# Antibody Fv variants against a uL30-like domain protein

The target is the large ribosomal subunit protein uL30-like ferredoxin-like fold domain-containing protein from Spermatophyta.

Target sequence: MSAVSELDFVRMKNRVKLRKSTLSNPESKLLFVIRIHGSKDMHPRTRKTLHLLRLRQIFDGVFLKANQATLNMLLRVEPFVTYGYPNLKNVKELVYKKGTGKVDKQRVPLTDNNLIEQALGSHGVICLEDIVHEIATVGPHFKETTSFLYPFKLKKPEDGVLHKKKRPYKDGGDTGNREDKINDLISMMN

Starting Fv, with heavy and light chains each numbered sequentially: VH: EVQLVQSGAEVKKPGASVKVSCKASGYDFIDNLYHWVRQAPGQGLEWIGYILLKFDLETYRRKFQGRVTMTADTSTSTVYMELSSLRSEDTAVYYCAREDEDISDIGFAYWGQGTLVTVSS VL: DVQVTQSPSSLSASVGDRVTITCRSSQSLTDDDGKNYLSWYLHKPGKAPQLLIYEASNRASGVPDRFSGSGSGTDFTLTISSLQPEDFATYYCQQYYDDPLTFGQGTKVEIK

Every binding outcome comes from assessing a predicted interface, so structures and outcomes alike are computed, not measured.

## 1. Light D32S

Light Asp32, in CDR-L1, has no steady contact with the target. With serine in its place, predicted affinity is lower. The variant cannot be placed reliably on the target, and the contacts do not explain why. The starting Fv remains the working design.

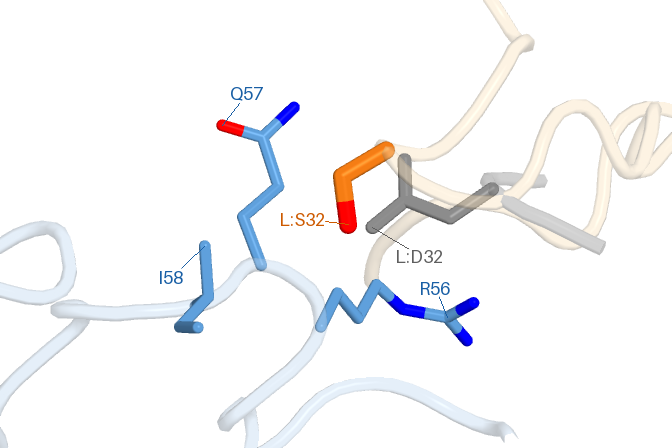
Light D32S, with the old side chain in gray, the new one in orange, and target Arg56, Gln57 and Ile58 in blue. Throughout, dashed lines are the polar contacts of just the one model drawn; the description keeps to bonds found in a majority of the models.

## 2. Light Y96S

Light Tyr96, in CDR-L3, only grazes target Arg56. The replacement brings a large predicted gain, and this becomes the working design.

Ser96 itself just brushes target His51, but the Fv shifts. Heavy Asp31 gains salt bridges with target Arg45 and Arg76, plus a backbone hydrogen bond to Arg45. Losses include the bridges from heavy Glu101 to target Arg76 and from light Asp33 to target Arg47. Removing a bulky, little-used ring probably lets the Fv settle into a better position.

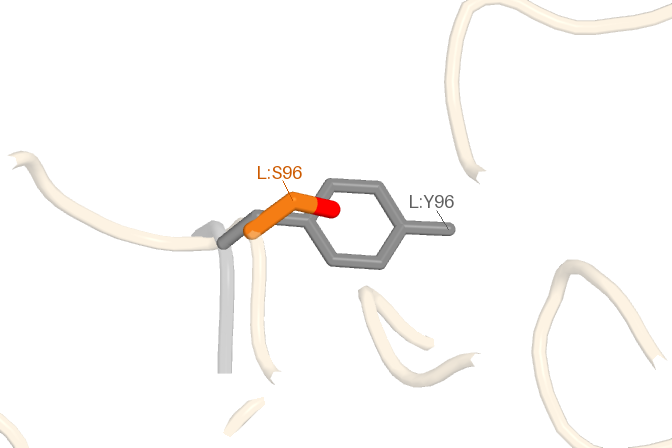
Light Y96S, with no target residue near enough to be drawn.

## 3. Light D32T

In the new pose, light Asp32 lies against target Gln57 and hydrogen-bonds to it. Threonine is predicted to be strongly deleterious and is not kept. No dependable pose emerges. Its branched side chain may fit this part of the loop poorly.

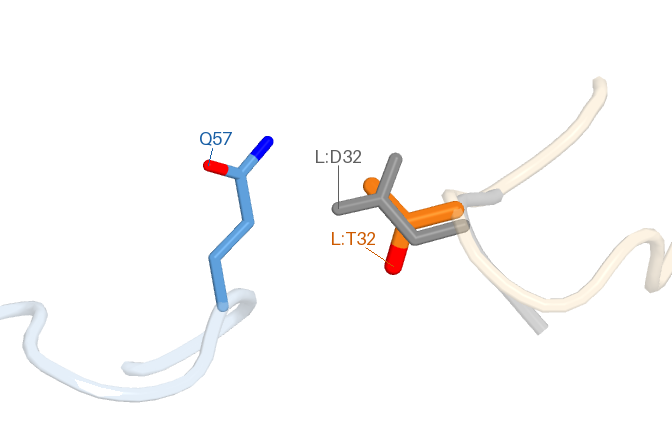
Light D32T laid onto the earlier design's pose, beside target Gln57.

## 4. Light D98I

Light Asp98, in CDR-L3, forms a salt bridge with target Arg56. Predicted affinity is far lower with isoleucine, so aspartate stays. The complex has no well-defined arrangement. A hydrocarbon side chain cannot pair with arginine's charge, which likely accounts for the loss.

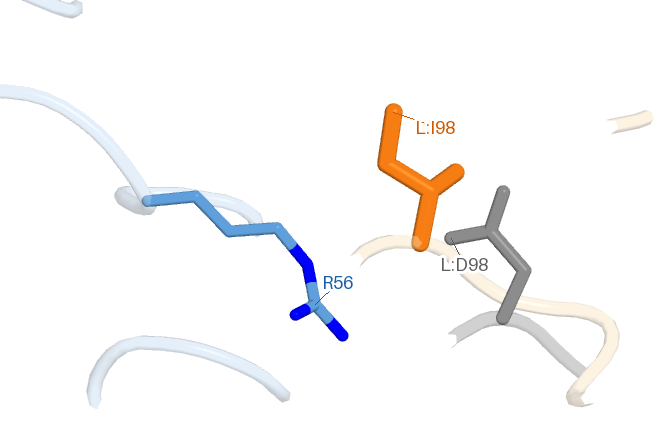
Light D98I and target Arg56.

## 5. Heavy F55I and light Y37W

Heavy Phe55, in CDR-H2, rests on target Thr49, Asn72, Met73 and Arg76, all in helices. Light Tyr37, in CDR-L1, lies against target His51. The modelled interface deteriorates sharply, and both replacements are dropped.

Heavy Ile55 reaches only Met73, while light Trp37 still meets His51. The pose shifts, bringing CDR-H3 onto target Lys48 as heavy Leu33 leaves it. Either the branched isoleucine or the larger tryptophan could be responsible, and this design cannot separate them.

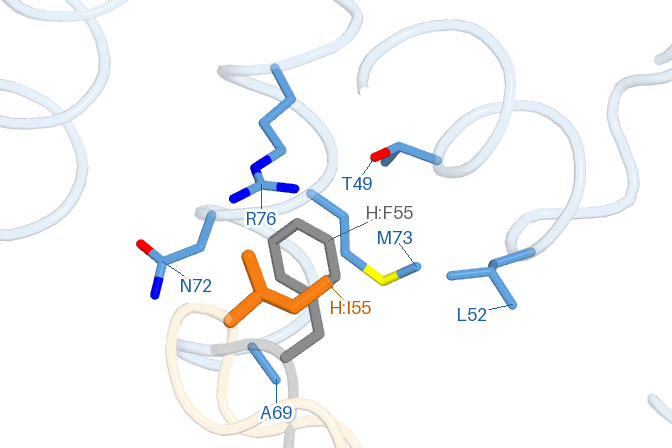
Heavy F55I among target Thr49, Leu52, Ala69, Asn72, Met73 and Arg76.

## 6. Heavy F55L

Heavy Phe55, on the same helical patch, now changes alone. Leucine is predicted to be neutral, and the working design keeps phenylalanine.

Leu55 also retains only target Met73. As the Fv shifts, heavy Tyr50 meets target Leu52 and heavy Glu99 and Asp100 gain contacts with target Lys48, perhaps compensating. Losing the ring's wider contacts therefore seems insufficient to explain design 5.

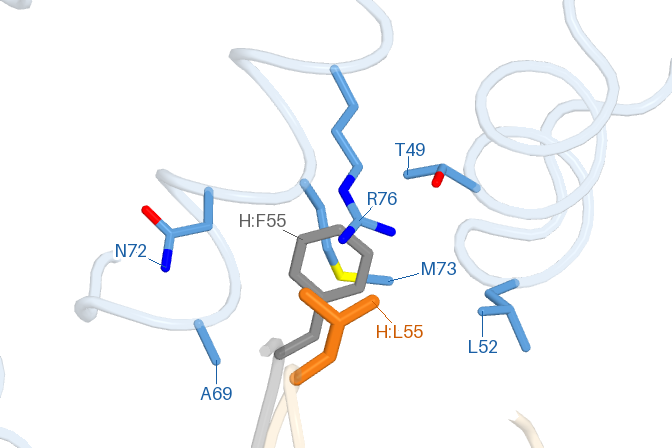
Heavy F55L among target Thr49, Leu52, Ala69, Asn72, Met73 and Arg76.

## 7. Heavy E99W

Heavy Glu99, in CDR-H3, is salt-bridged to target Lys48. The result is a predicted loss, and the replacement is set aside.

Trp99 spreads over target Pro44, Arg45 and Lys48. Heavy Asp105 gains a bridge to target Arg47, while heavy Asn32 loses its hydrogen bond to target Arg45. On this basic helix, broader packing apparently does not repay the lost charge pair with Lys48.

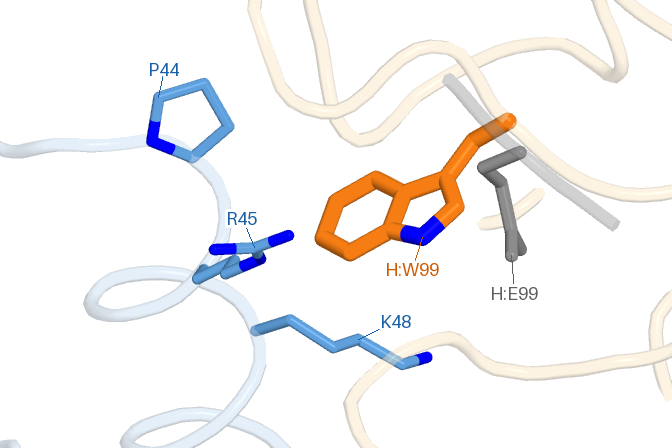
Heavy E99W with target Pro44, Arg45 and Lys48.

## 8. Heavy S104F

Heavy Ser104, in CDR-H3, makes only glancing contact with target Pro44. Phenylalanine gives a large predicted loss and is discarded. Its contacts cannot be read, because the pose is uncertain. There may be too little room for a ring between the loop and the target.

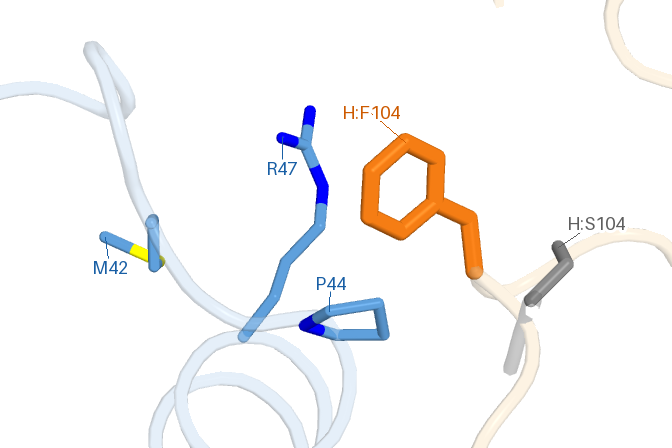
Heavy S104F with target Met42, Pro44 and Arg47.

## 9. Heavy D31Q and heavy E101Q

Heavy Asp31, in CDR-H1, pairs with target Arg45 and Arg76, and heavy Glu101, in CDR-H3, also pairs with Arg45. Predicted affinity is lower with the two glutamines, so both acids stay.

Gln31 hydrogen-bonds to Arg76 and Gln101 rests against Arg45, but the salt bridges are gone. The shifted pose adds bridges from heavy Asp105 and light Glu55 to target Arg47. The net loss suggests that negative charge near Arg45 and Arg76 matters, though neither replacement is isolated.

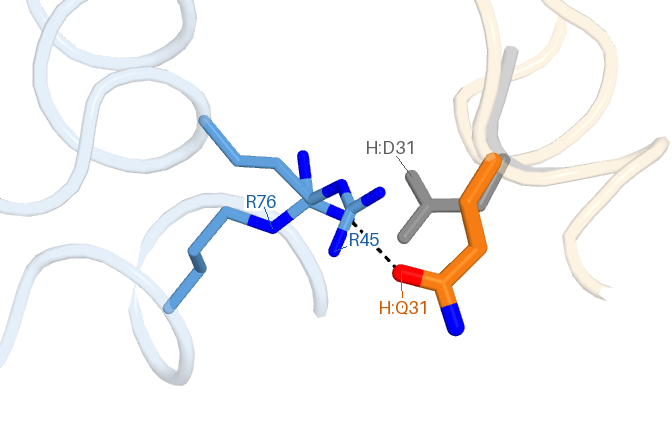
Heavy D31Q with target Arg45 and Arg76.

## 10. Light K35I

Light Lys35, in CDR-L1, lies against target Arg47, putting two positive charges close together. The modelled interface improves, and isoleucine joins the working design.

Ile35 keeps the contact without the charge, so relief of repulsion is the likely benefit. The pose also shifts: the backbones of heavy Asp100 and Ile103 now hydrogen-bond to target Lys48, while heavy Asn32 lets go of target Arg45.

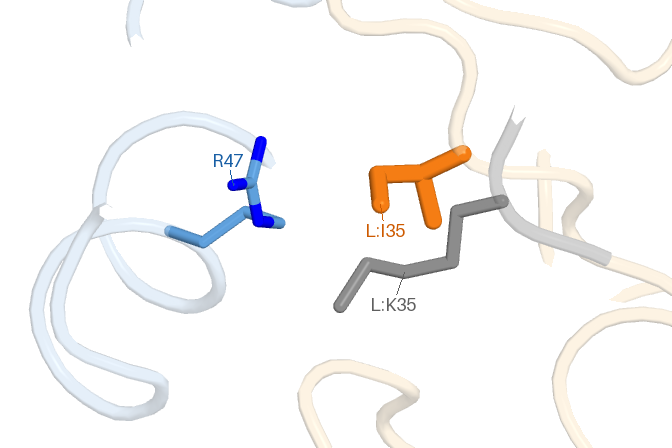
Light K35I beside target Arg47.

## 11. Heavy D105H and light D32K

Heavy Asp105, in CDR-H3, scarcely reaches target Lys48. Light Asp32 now nestles against target Gln57 and Ile58, with hydrogen bonds to both. Together the replacements are predicted to be strongly deleterious, and neither is carried forward.

No reliable binding arrangement is found. A long, positive lysine may be unwelcome near target Arg56, but the histidine could contribute too.

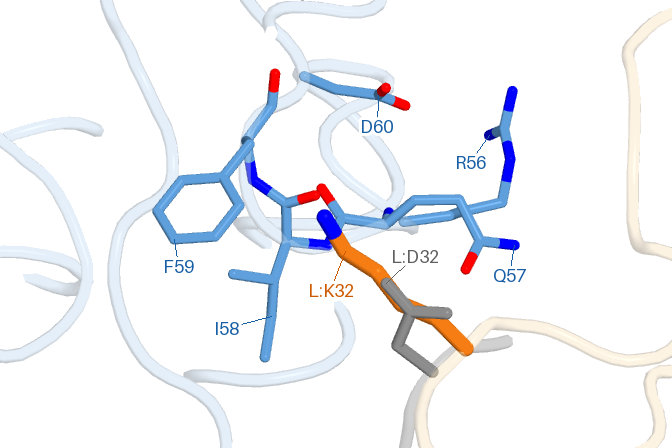
Light D32K laid onto the earlier design's pose, with target Arg56, Gln57, Ile58, Phe59 and Asp60.

## 12. Heavy D105S and light D99M

Heavy Asp105 has only its marginal contact with target Lys48, and light Asp99, in CDR-L3, hydrogen-bonds through its backbone to target Lys102. Predicted affinity is about the same, leaving the working design unchanged.

Heavy Ser105 grazes Lys48 and light Met99 grazes Lys102. Light Asp31 gains a bridge to target Arg47 as heavy Ile106 comes off Lys48. Neither replaced acid forms a salt bridge in the working design, which may be why the pair is dispensable.

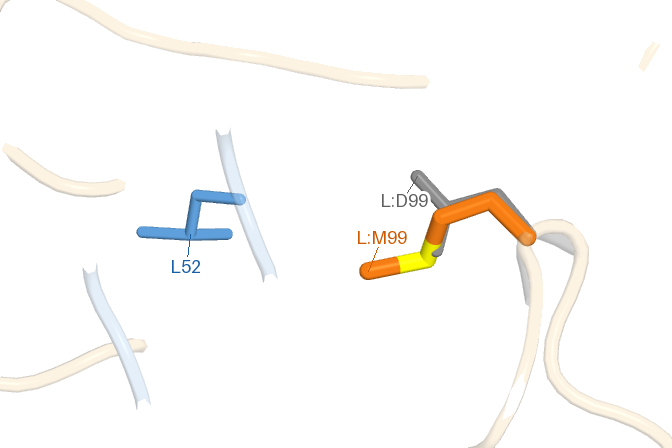
Light D99M with target Leu52.

## 13. Heavy E101D and light D33W

Heavy Glu101 now only skims target Pro44, Arg45 and Lys48. Light Asp33, in CDR-L1, bridges target Arg35 and Arg47, fits against Gly38 and Ser39, and hydrogen-bonds to the Ser39 backbone. A large predicted loss follows, and the pair is dropped.

The variant has no trustworthy pose. Tryptophan would remove those salt bridges and could crowd the target loop, making it the likelier cause, although the shorter heavy-chain acid is not tested alone.

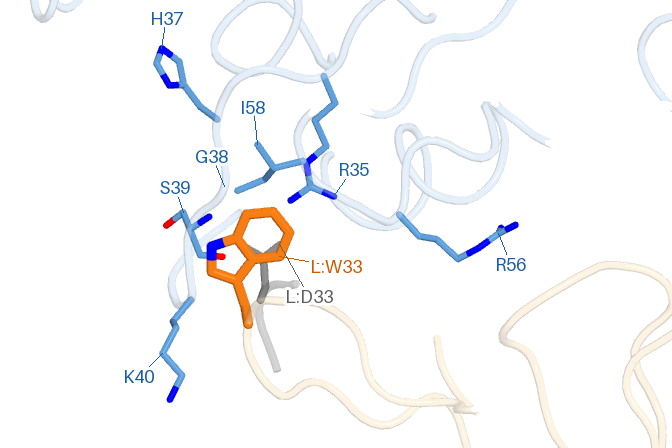
Light D33W laid onto the earlier design's pose, with target Arg35, His37, Gly38, Ser39, Lys40, Arg56 and Ile58.

## 14. Heavy D31E and light D32S

Heavy Asp31 bridges target Arg45 and Arg76, while light Asp32 hydrogen-bonds to target Gln57 and Ile58. Predicted affinity is higher, and both replacements enter the working design.

Heavy Glu31 keeps both bridges but loses the backbone hydrogen bond to Arg45. Light Ser32 preserves the old contacts, adding a hydrogen bond to Gln57 and a backbone-to-backbone bond with target Arg56. Neighbouring light Asp31 gains a bridge to target Arg47.

The small serine may let the two loops fit more closely. Yet the same replacement is a predicted loss in design 1, where this position has no steady partner. Either its value depends on the surrounding pose, or heavy Glu31 supplies the gain.

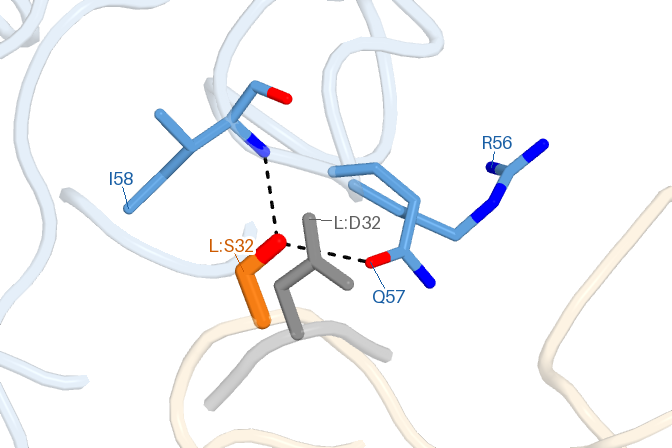
Light D32S with target Arg56, Gln57 and Ile58.

## The resulting Fv

Design 14 is the best overall, carrying heavy D31E and light D32S, K35I and Y96S. Its predicted affinity is far higher than that of the starting Fv, and its interface is modelled with confidence.

Final sequence: VH: EVQLVQSGAEVKKPGASVKVSCKASGYDFIENLYHWVRQAPGQGLEWIGYILLKFDLETYRRKFQGRVTMTADTSTSTVYMELSSLRSEDTAVYYCAREDEDISDIGFAYWGQGTLVTVSS VL: DVQVTQSPSSLSASVGDRVTITCRSSQSLTDSDGINYLSWYLHKPGKAPQLLIYEASNRASGVPDRFSGSGSGTDFTLTISSLQPEDFATYYCQQSYDDPLTFGQGTKVEIK

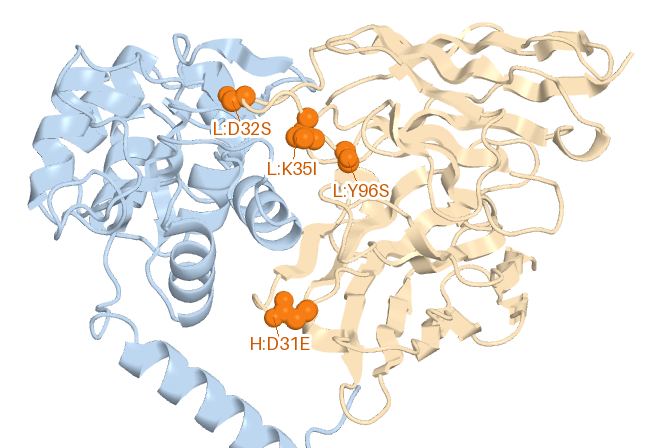
The whole final complex, with the target in pale blue, the binder in pale orange, and side chains that differ from the start as orange spheres.

## What this target wants from a binder

The predictions favor acids that pair directly with this basic surface. Heavy Glu31 meets target Arg45 and Arg76, heavy Glu101 meets Arg45, and heavy Glu99 meets Lys48. Light Asp33 pairs with target Arg35 and Arg47, and light Asp98 with Arg56. Every design that removes one of these charges has lower predicted affinity, though some carry a second replacement. The acids at heavy 105 and light 99 appear less important.

Uncharged packing completes the modelled interface. Isoleucine is favored over lysine at light 35, against target Arg47, and heavy 55 accepts phenylalanine or leucine against target Met73. Serine is preferred to the aromatic residues tried at light 96 and heavy 104. Light 32 seems to suit a small hydrogen-bonding side chain along target Arg56 to Ile58: aspartate, or serine in the final combination.

The predictions argue against threonine at light 32, positive charge beside the target's arginines, and trading an established salt bridge for hydrophobic bulk.